Interface mutations in a nanobody designed against a Streptomyces ATP-binding protein

The target was an ATP-binding protein from Streptomyces, or possibly one domain of it, with the sequence: MTTTVLDQSLSRIGWPGAAAREATRAFLARAARLRAPARDGSMDDVLLVVAELVANAIRHTDGPSSLHLELLDDAVDVCVSDPSPRPPEPRTPRTDGTGGWGWFMIQRLATHIRIRPAAGGGKIICAELPW

The starting nanobody, numbered sequentially and not by an antibody scheme, was: EVQLVESGGGLVQPGGSLTLSCAASGFTISSPVMAWYRQAPGKKRELVAGIYGSYITKYMDSVKGRFTISRDNAKNSVYLQMNSLRAEDTAVYYCAAYDFLSTSGGPPIDYWGQGTLVTVSS

Folding the sequences together gives this model.
Amino acid sequence: MTTTVLDQSLSRIGWPGAAAREATRAFLARAARLRAPARDGSMDDVLLVVAELVANAIRHTDGPSSLHLELLDDAVDVCVSDPSPRPPEPRTPRTDGTGGWGWFMIQRLATHIRIRPAAGGGKIICAELPW
Amino acid sequence: EVQLVESGGGLVQPGGSLTLSCAASGFTISSPVMAWYRQAPGKKRELVAGIYGSYITKYMDSVKGRFTISRDNAKNSVYLQMNSLRAEDTAVYYCAAYDFLSTSGGPPIDYWGQGTLVTVSS
């Protein structure tokens, strides 16, 4: 497995966000050794986007299926697969108030966002972040 | 122990101004998303304003141009400057933090203050 790509299945057993977060930290540490991030906060930005994409999948569906990270020429590409075909939405605040930031933050942090249908009937949400 | 303590609420006339403060202890505010929420009687809690990093802010539409969120890392505090207050701004205002950098192995953690009441009334 190259240090420029990570593909990881996310288990529905337990809370998959912890595994996603740990894998992302390890990937970003390797990416930083290959090419310094664009700024000091770039690693935190990627971790925030991963956390929000995973949380969105958990809140709206049966949770995420996989995580893909890739180091590009001037970016890190984050993709999360989700079994729900429903697109992520700007939303009314949820009753606990926590999720209202998620999509807004992704839109402000990412240089490019794309949402594709997955072969199995779900969707893949990808965000490129400066690196 | 993480605590968020709001202050600065009170009674103010329409058109007036208030500054809300949120003092954080038990963590450093420079990393998490910091936000102000409000809840009016009979209404759902709603995001008023949020701040992440040095420049990323979000405001609900009805407060844009009137409210400003800011952060002072030296004082470990977040502020909400509220100008041109209206009766519909009457609510309990809550400071919140979303700590997505937790290494605990569980979900990212949300912290909430106790709230401070703002009443806008003639």

All structures and binding effects described here were computed, and none was measured.

The first candidate carried Y52K, K58H and F100L, and its predicted binding was greatly reduced relative to the starting design, the initial reference. In the binder's CDR2, Y52 had hydrogen-bonded to target D45 and packed against L48, M105 and L109, while K58 lay on target W101 and F104. In CDR3, F100 had covered target D44, L47 and L48. The mutant could not be placed reliably. Removing aromatic rings from a largely hydrophobic surface was a plausible cause, although no single mutation could be blamed.

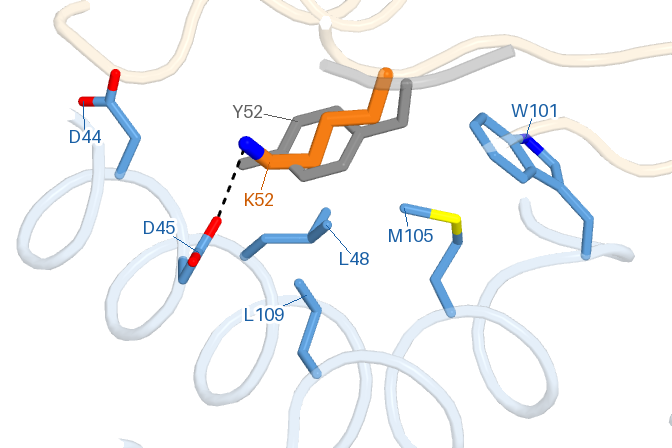
Y52K among target D44, D45, L48, W101, M105 and L109, with the old side chain gray, the new one orange and target residues blue. Only one of the repeated predictions is pictured each time, with dashes for its possible hydrogen bonds; the text goes by what most predictions agree on, which may be fewer bonds.

Combining V33I with Y52L gave what was expected to be a much weaker binder. Binder V33, in CDR1, had rested against target W101, and the new contacts were too uncertain to read. Leucine preserved hydrophobicity at position 52 but lacked the hydroxyl for bonding to target D45, and the larger isoleucine may also have crowded the tryptophan.

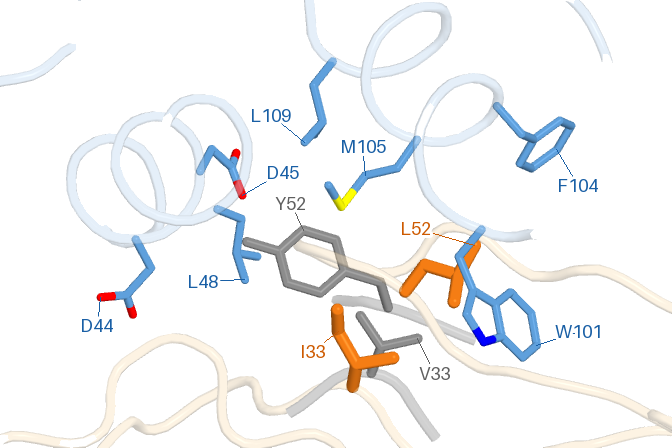
Y52L and V33I beside target D45, L48, W101, M105 and L109.

D110S, in CDR3, left predicted binding essentially unchanged and was not retained. The aspartate had made no consistent contact, and serine only grazed the target loop at D96, G97 and T98. A hydrogen bond from the backbone of binder G106 to target R21 disappeared without evident net cost.

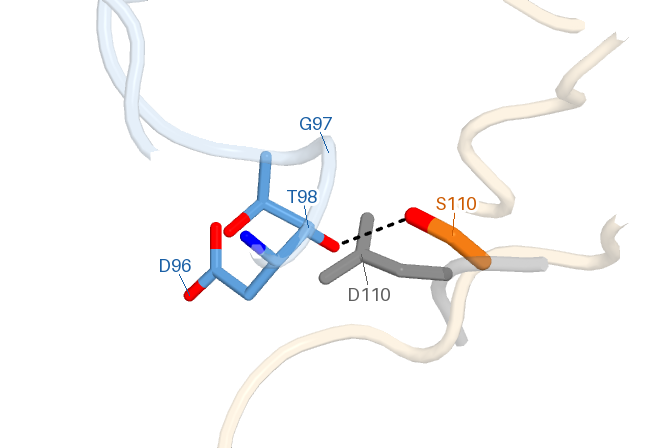
D110S near target D96, G97 and T98.

With Y55S, L101V and P107A, predicted binding stayed about level, and the reference stood. Neither residue at binder position 55 engaged the target steadily. Valine at 101 gave up packing on target D44 and L47 but kept the backbone hydrogen bond to R25, while binder positions 107 and 108 both lost their packing on target W15. These nonpolar contacts therefore appeared dispensable.

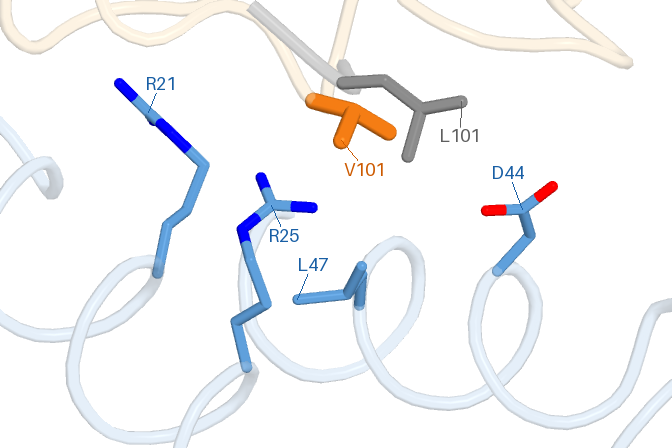
L101V with target R21, R25, D44 and L47.

The next candidate paired Y52K with L101H, and predicted binding fell sharply. No dependable bound structure emerged. Lysine could in principle pair with target D45, but it would be a poor substitute for a ring lying on L48, M105 and L109. Its presence in two unsuccessful candidates cast suspicion on Y52K, although histidine may also have disturbed the contacts of binder L101.

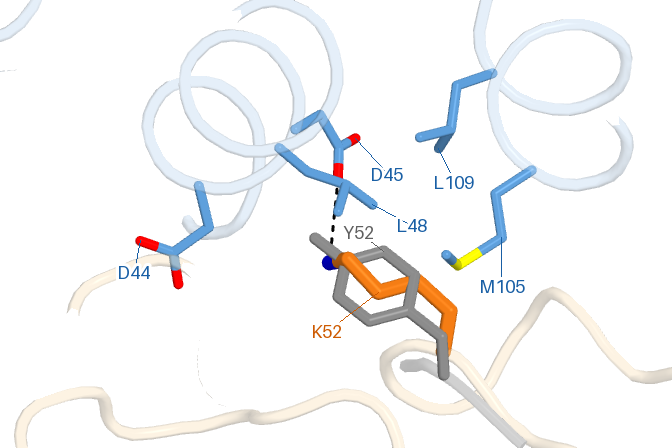
Y52K facing target D44, D45, L48, M105 and L109.

Together, Y98R, F100Y and P108T reduced predicted binding. Binder Y98 had packed against target E52 and hydrogen-bonded to it, F100 had lain on target L47 and L48, and P108 on target W15. Each replacement added polarity, which may have disrupted CDR3 packing, but the complex was too uncertain to confirm this.

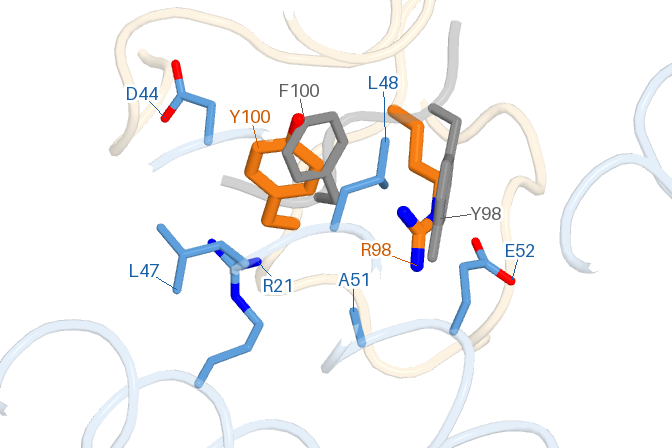
F100Y and Y98R with target D44, L47, L48, A51 and E52.

A candidate bearing F100W and T103W was expected to be a weaker binder. Binder W100 kept contact with target L47 and L48 and exchanged D44 for A51. Binder W103 packed on target G17, R21 and A51, where threonine had only brushed R25. However, the backbone hydrogen bonds from binder L101 to target R25 and from binder S102 to target R21 were lost. The bulky rings may have displaced the loop, costing more than their packing returned.

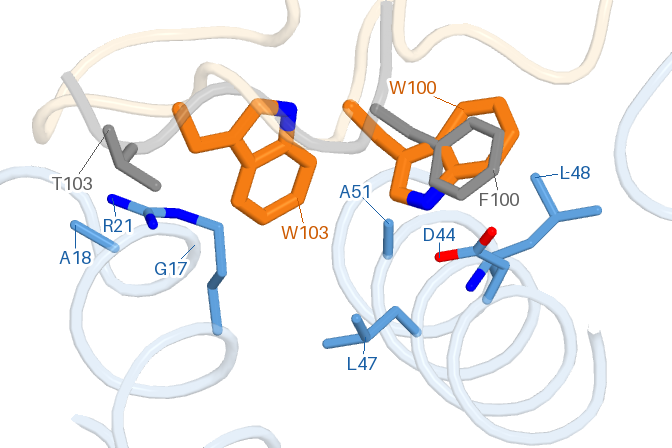
F100W and T103W among target G17, R21, D44, L47, L48 and A51.

T57Y with P108L caused a large reduction in predicted binding. Binder T57 had made only glancing contact with target F104 and R108, and binder P108 had rested on target W15. Those modest contacts did not explain so large an effect, and the mutant had no trustworthy placement.

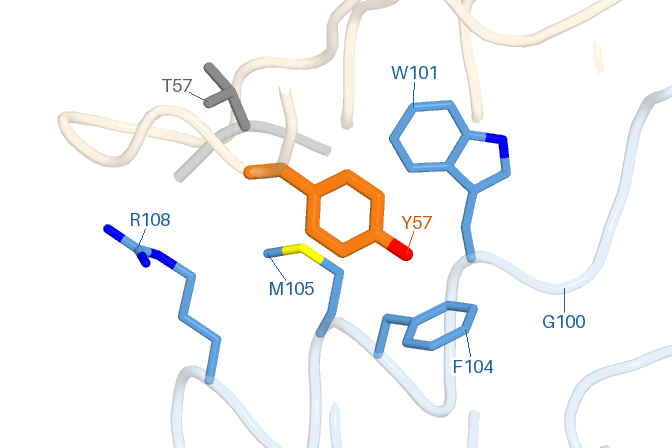
T57Y near target W101, F104, M105 and R108.

T57E with D110Y improved predicted binding, and this candidate became the reference. Binder E57 skimmed target F104 and R108 just as threonine had. Binder Y110, unlike the aspartate, packed on target T98 and hydrogen-bonded to the backbone of G99. A glycine-rich loop leaves its backbone accessible to a long side chain with a polar tip, which offered one explanation, though the two mutations were not tested separately.

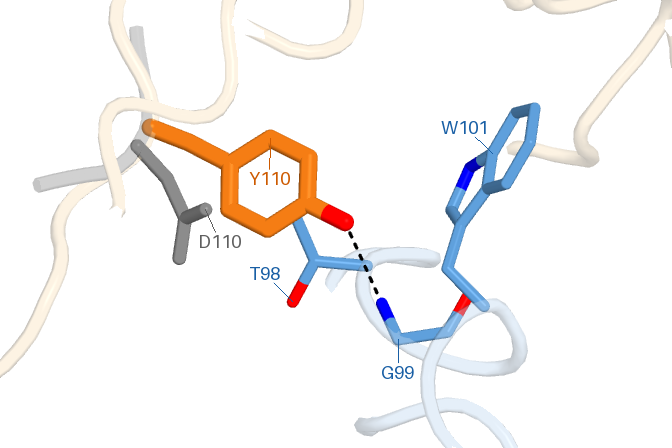
D110Y beside target T98, G99 and W101.

Adding G53R, I56L and P107G yielded a design expected to be a stronger binder, and all three were carried into the new reference. Where glycine had offered no steady contact, binder R53 formed a salt bridge with target D44 and packed on G41. Binder L56 kept the contacts of isoleucine with target M105, R108 and L109 and added F104, while binder Y52 and Y55 both gained packing on target D45. Positions 106 to 108 of the binder lost their hold on target W15. Better charge pairing and fuller packing by CDR2 seemed to outweigh that loss.

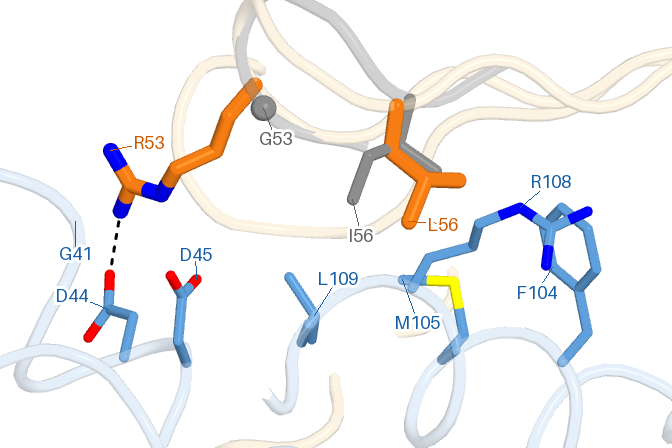
I56L and G53R with target G41, D44, F104, M105, R108 and L109.

Predicted binding was about the same after E57R, S102P and T103S, which were not kept. Binder position 57 lost only a marginal contact with target F104, and position 103 still just reached target R21. Proline at 102 preserved the hydrogen bond to R21, as it involved the binder's backbone. The tolerated charge reversal suggested that E57 was not essential.

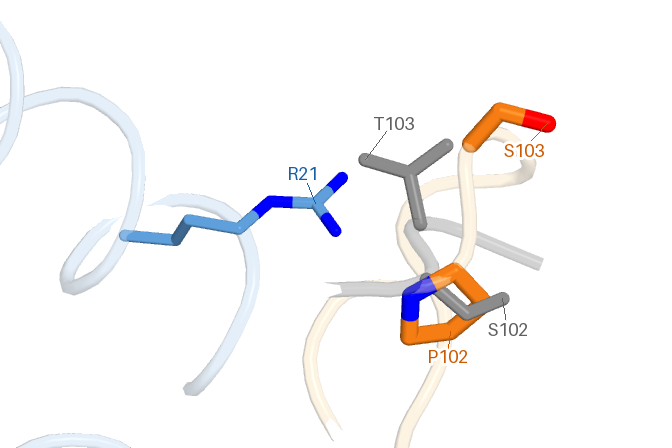
S102P and T103S next to target R21.

Y110S alone made no appreciable difference to predicted binding, so the reference kept its tyrosine. The contacts with target T98 and G99 vanished, but the nanobody shifted, bringing its Y37 onto target T95 and G97 and its V33 onto target M105, while other contacts lapsed. This rearrangement may have compensated, and it cautioned against crediting the earlier gain to Y110 alone.

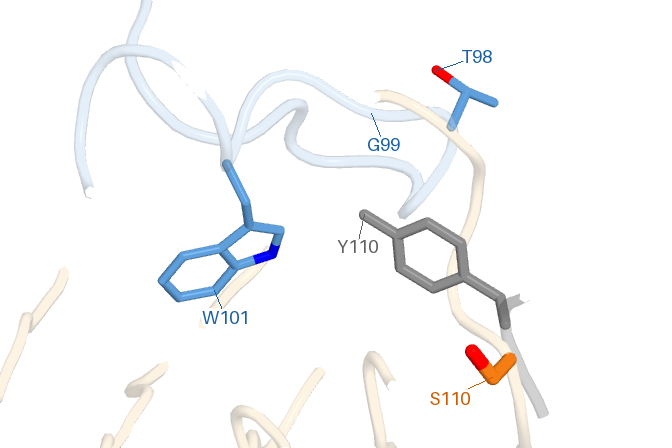
Y110S beside target T98, G99 and W101.

When Y98R, L101E and S102E were introduced, predicted binding was reduced. Salt bridges did form, from binder R98 to target E52 and from binder E102 to target R21, replacing hydrogen bonds to the same partners. Yet position 98 lost its ring packing, position 101 left target L47, and the nanobody moved so that its Y110 and W112 lost contacts with target G99 and T98, respectively. Exposed salt bridges compete with water and apparently did not repay these losses.

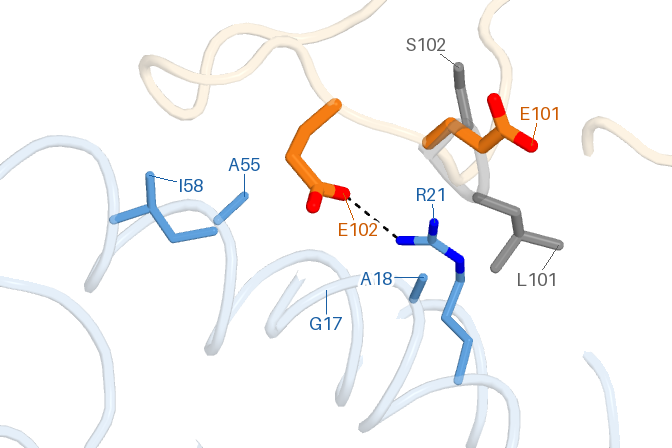
S102E and L101E near target G17, A18 and R21, with the old binder superposed on the new pose.

The reversion R53G was expected to produce a weaker binder. It removed the salt bridge to target D44 and the packing on G41, and binder Y55 let go of target D45 while gaining a hydrogen bond to R39. As a single mutation, it isolated a contribution from R53, probably through charge complementarity and perhaps through positioning the nearby tyrosine.

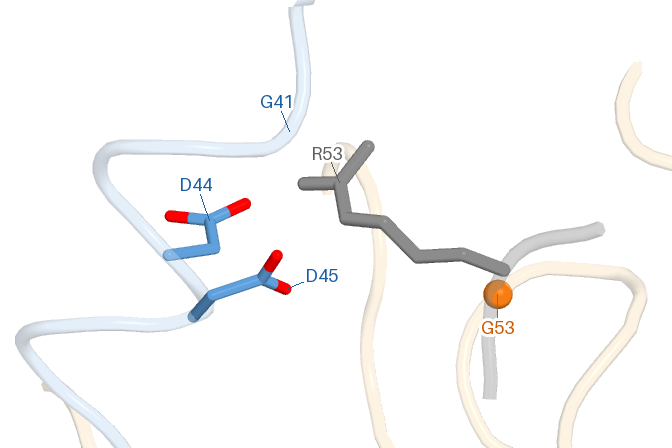
R53G opposite target G41, D44 and D45.

For S31D, R53E and Y98P together, predicted binding was far below that of the reference, and no reliable complex was obtained. Binder S31 and R53 had both been near target D44, so acids there would probably be repelled. Proline at 98 also removed the side chain that met target E52 and may have distorted CDR3. These effects could not be separated.

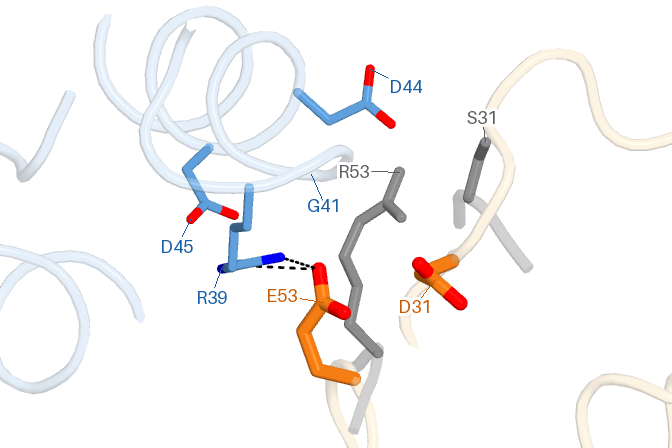
R53E and S31D near target R39, G41, D44 and D45.

Y52N and T103I greatly reduced predicted binding, leaving the bound orientation unresolved. Binder T103 had scarcely reached target R21, whereas Y52 had joined a hydrogen bond to target D45 with extensive hydrophobic packing. Asparagine can donate a hydrogen bond but has neither the reach nor the surface of tyrosine, making Y52N the likelier cause.

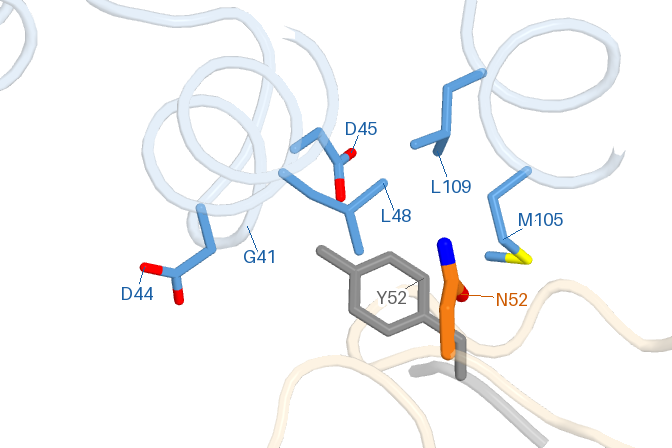
Y52N among target D45, L48, M105 and L109.

P32L, in CDR1, improved predicted binding and was taken into the reference. Neither proline nor leucine contacted the target consistently, so the effect was presumably indirect. Binder V33 and Y98 both gained packing on target L48, while binder Y52 lost packing on target D45 but kept its hydrogen bond. Replacing the rigid proline may have let neighbouring residues settle around that exposed target leucine.

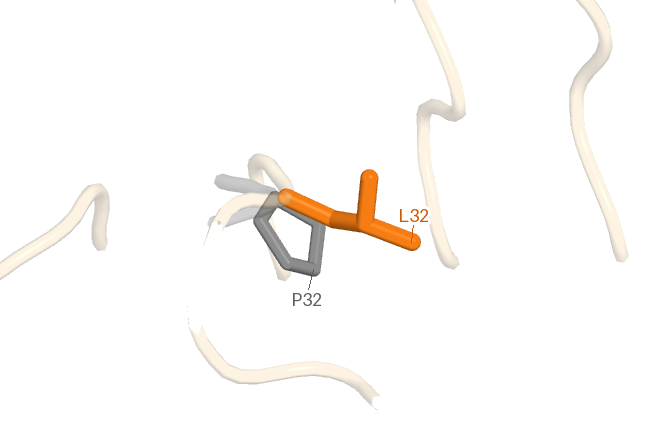
P32L, with no target residue close enough to be drawn.

A candidate with Y55R, K58Q and P108D was expected to be a weaker binder and was set aside. Binder Y55 had packed on target R39, D45 and L109 and hydrogen-bonded to D45. Arginine made a salt bridge with D45 but brought its positive charge close to target R39, and binder R53 lost a salt bridge to target D40. Binder Q58 retained contact with target W101 and F104 and added P93, while position 108 lost only a faint contact with target A51. The changes around position 55 thus seemed the most probable cause.

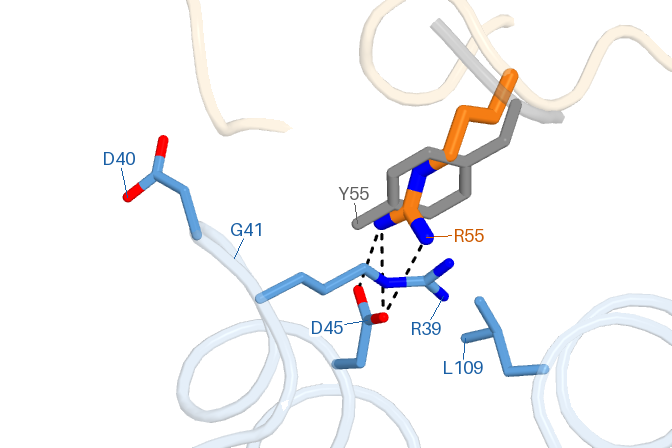
Y55R with target R39, D40, G41, D45 and L109.

The best design overall carried P32L, G53R, I56L, T57E, P107G and D110Y, and was expected to be a much stronger binder than the starting nanobody. Its sequence was: EVQLVESGGGLVQPGGSLTLSCAASGFTISSLVMAWYRQAPGKKRELVAGIYRSYLEKYMDSVKGRFTISRDNAKNSVYLQMNSLRAEDTAVYYCAAYDFLSTSGGGPIYYWGQGTLVTVSS

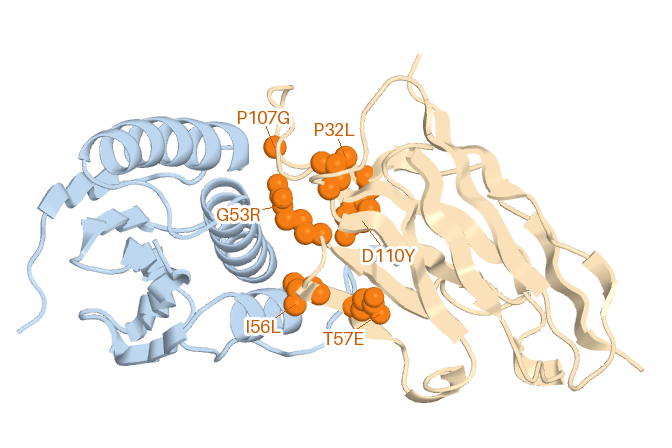
The final complex, with the target pale blue, the binder pale orange and side chains that differ from the start shown as orange spheres.

Taken together, the predictions favored a binder that covered the target's hydrophobic helical surface and met its acidic edge with tyrosines and a well-placed positive charge. In CDR2, this meant tyrosine at 52 spanning target D45, L48 and L109, arginine at 53 for target D40 and D44, tyrosine at 55 beside target R39 and D45, and an aliphatic residue at 56 against target F104, M105 and L109. In CDR1, leucine was preferred to proline at 32, with V33 lying on target L48 and W101. In CDR3, the favored arrangement had Y98 on target E52, F100 on target L47 and L48, and the backbone at 101 and 102 bonded to target R25 and R21. Only L32 and R53 had benefits isolated by single mutations, while binder Y110 and the contacts with target W15 appeared replaceable.

Every candidate that replaced binder Y52, Y98 or F100 had reduced predicted binding, although each carried other mutations too. The predictions also argued against acids facing target D44, a positive charge beside target R39, paired tryptophans at binder positions 100 and 103, and salt bridges gained at the expense of existing packing.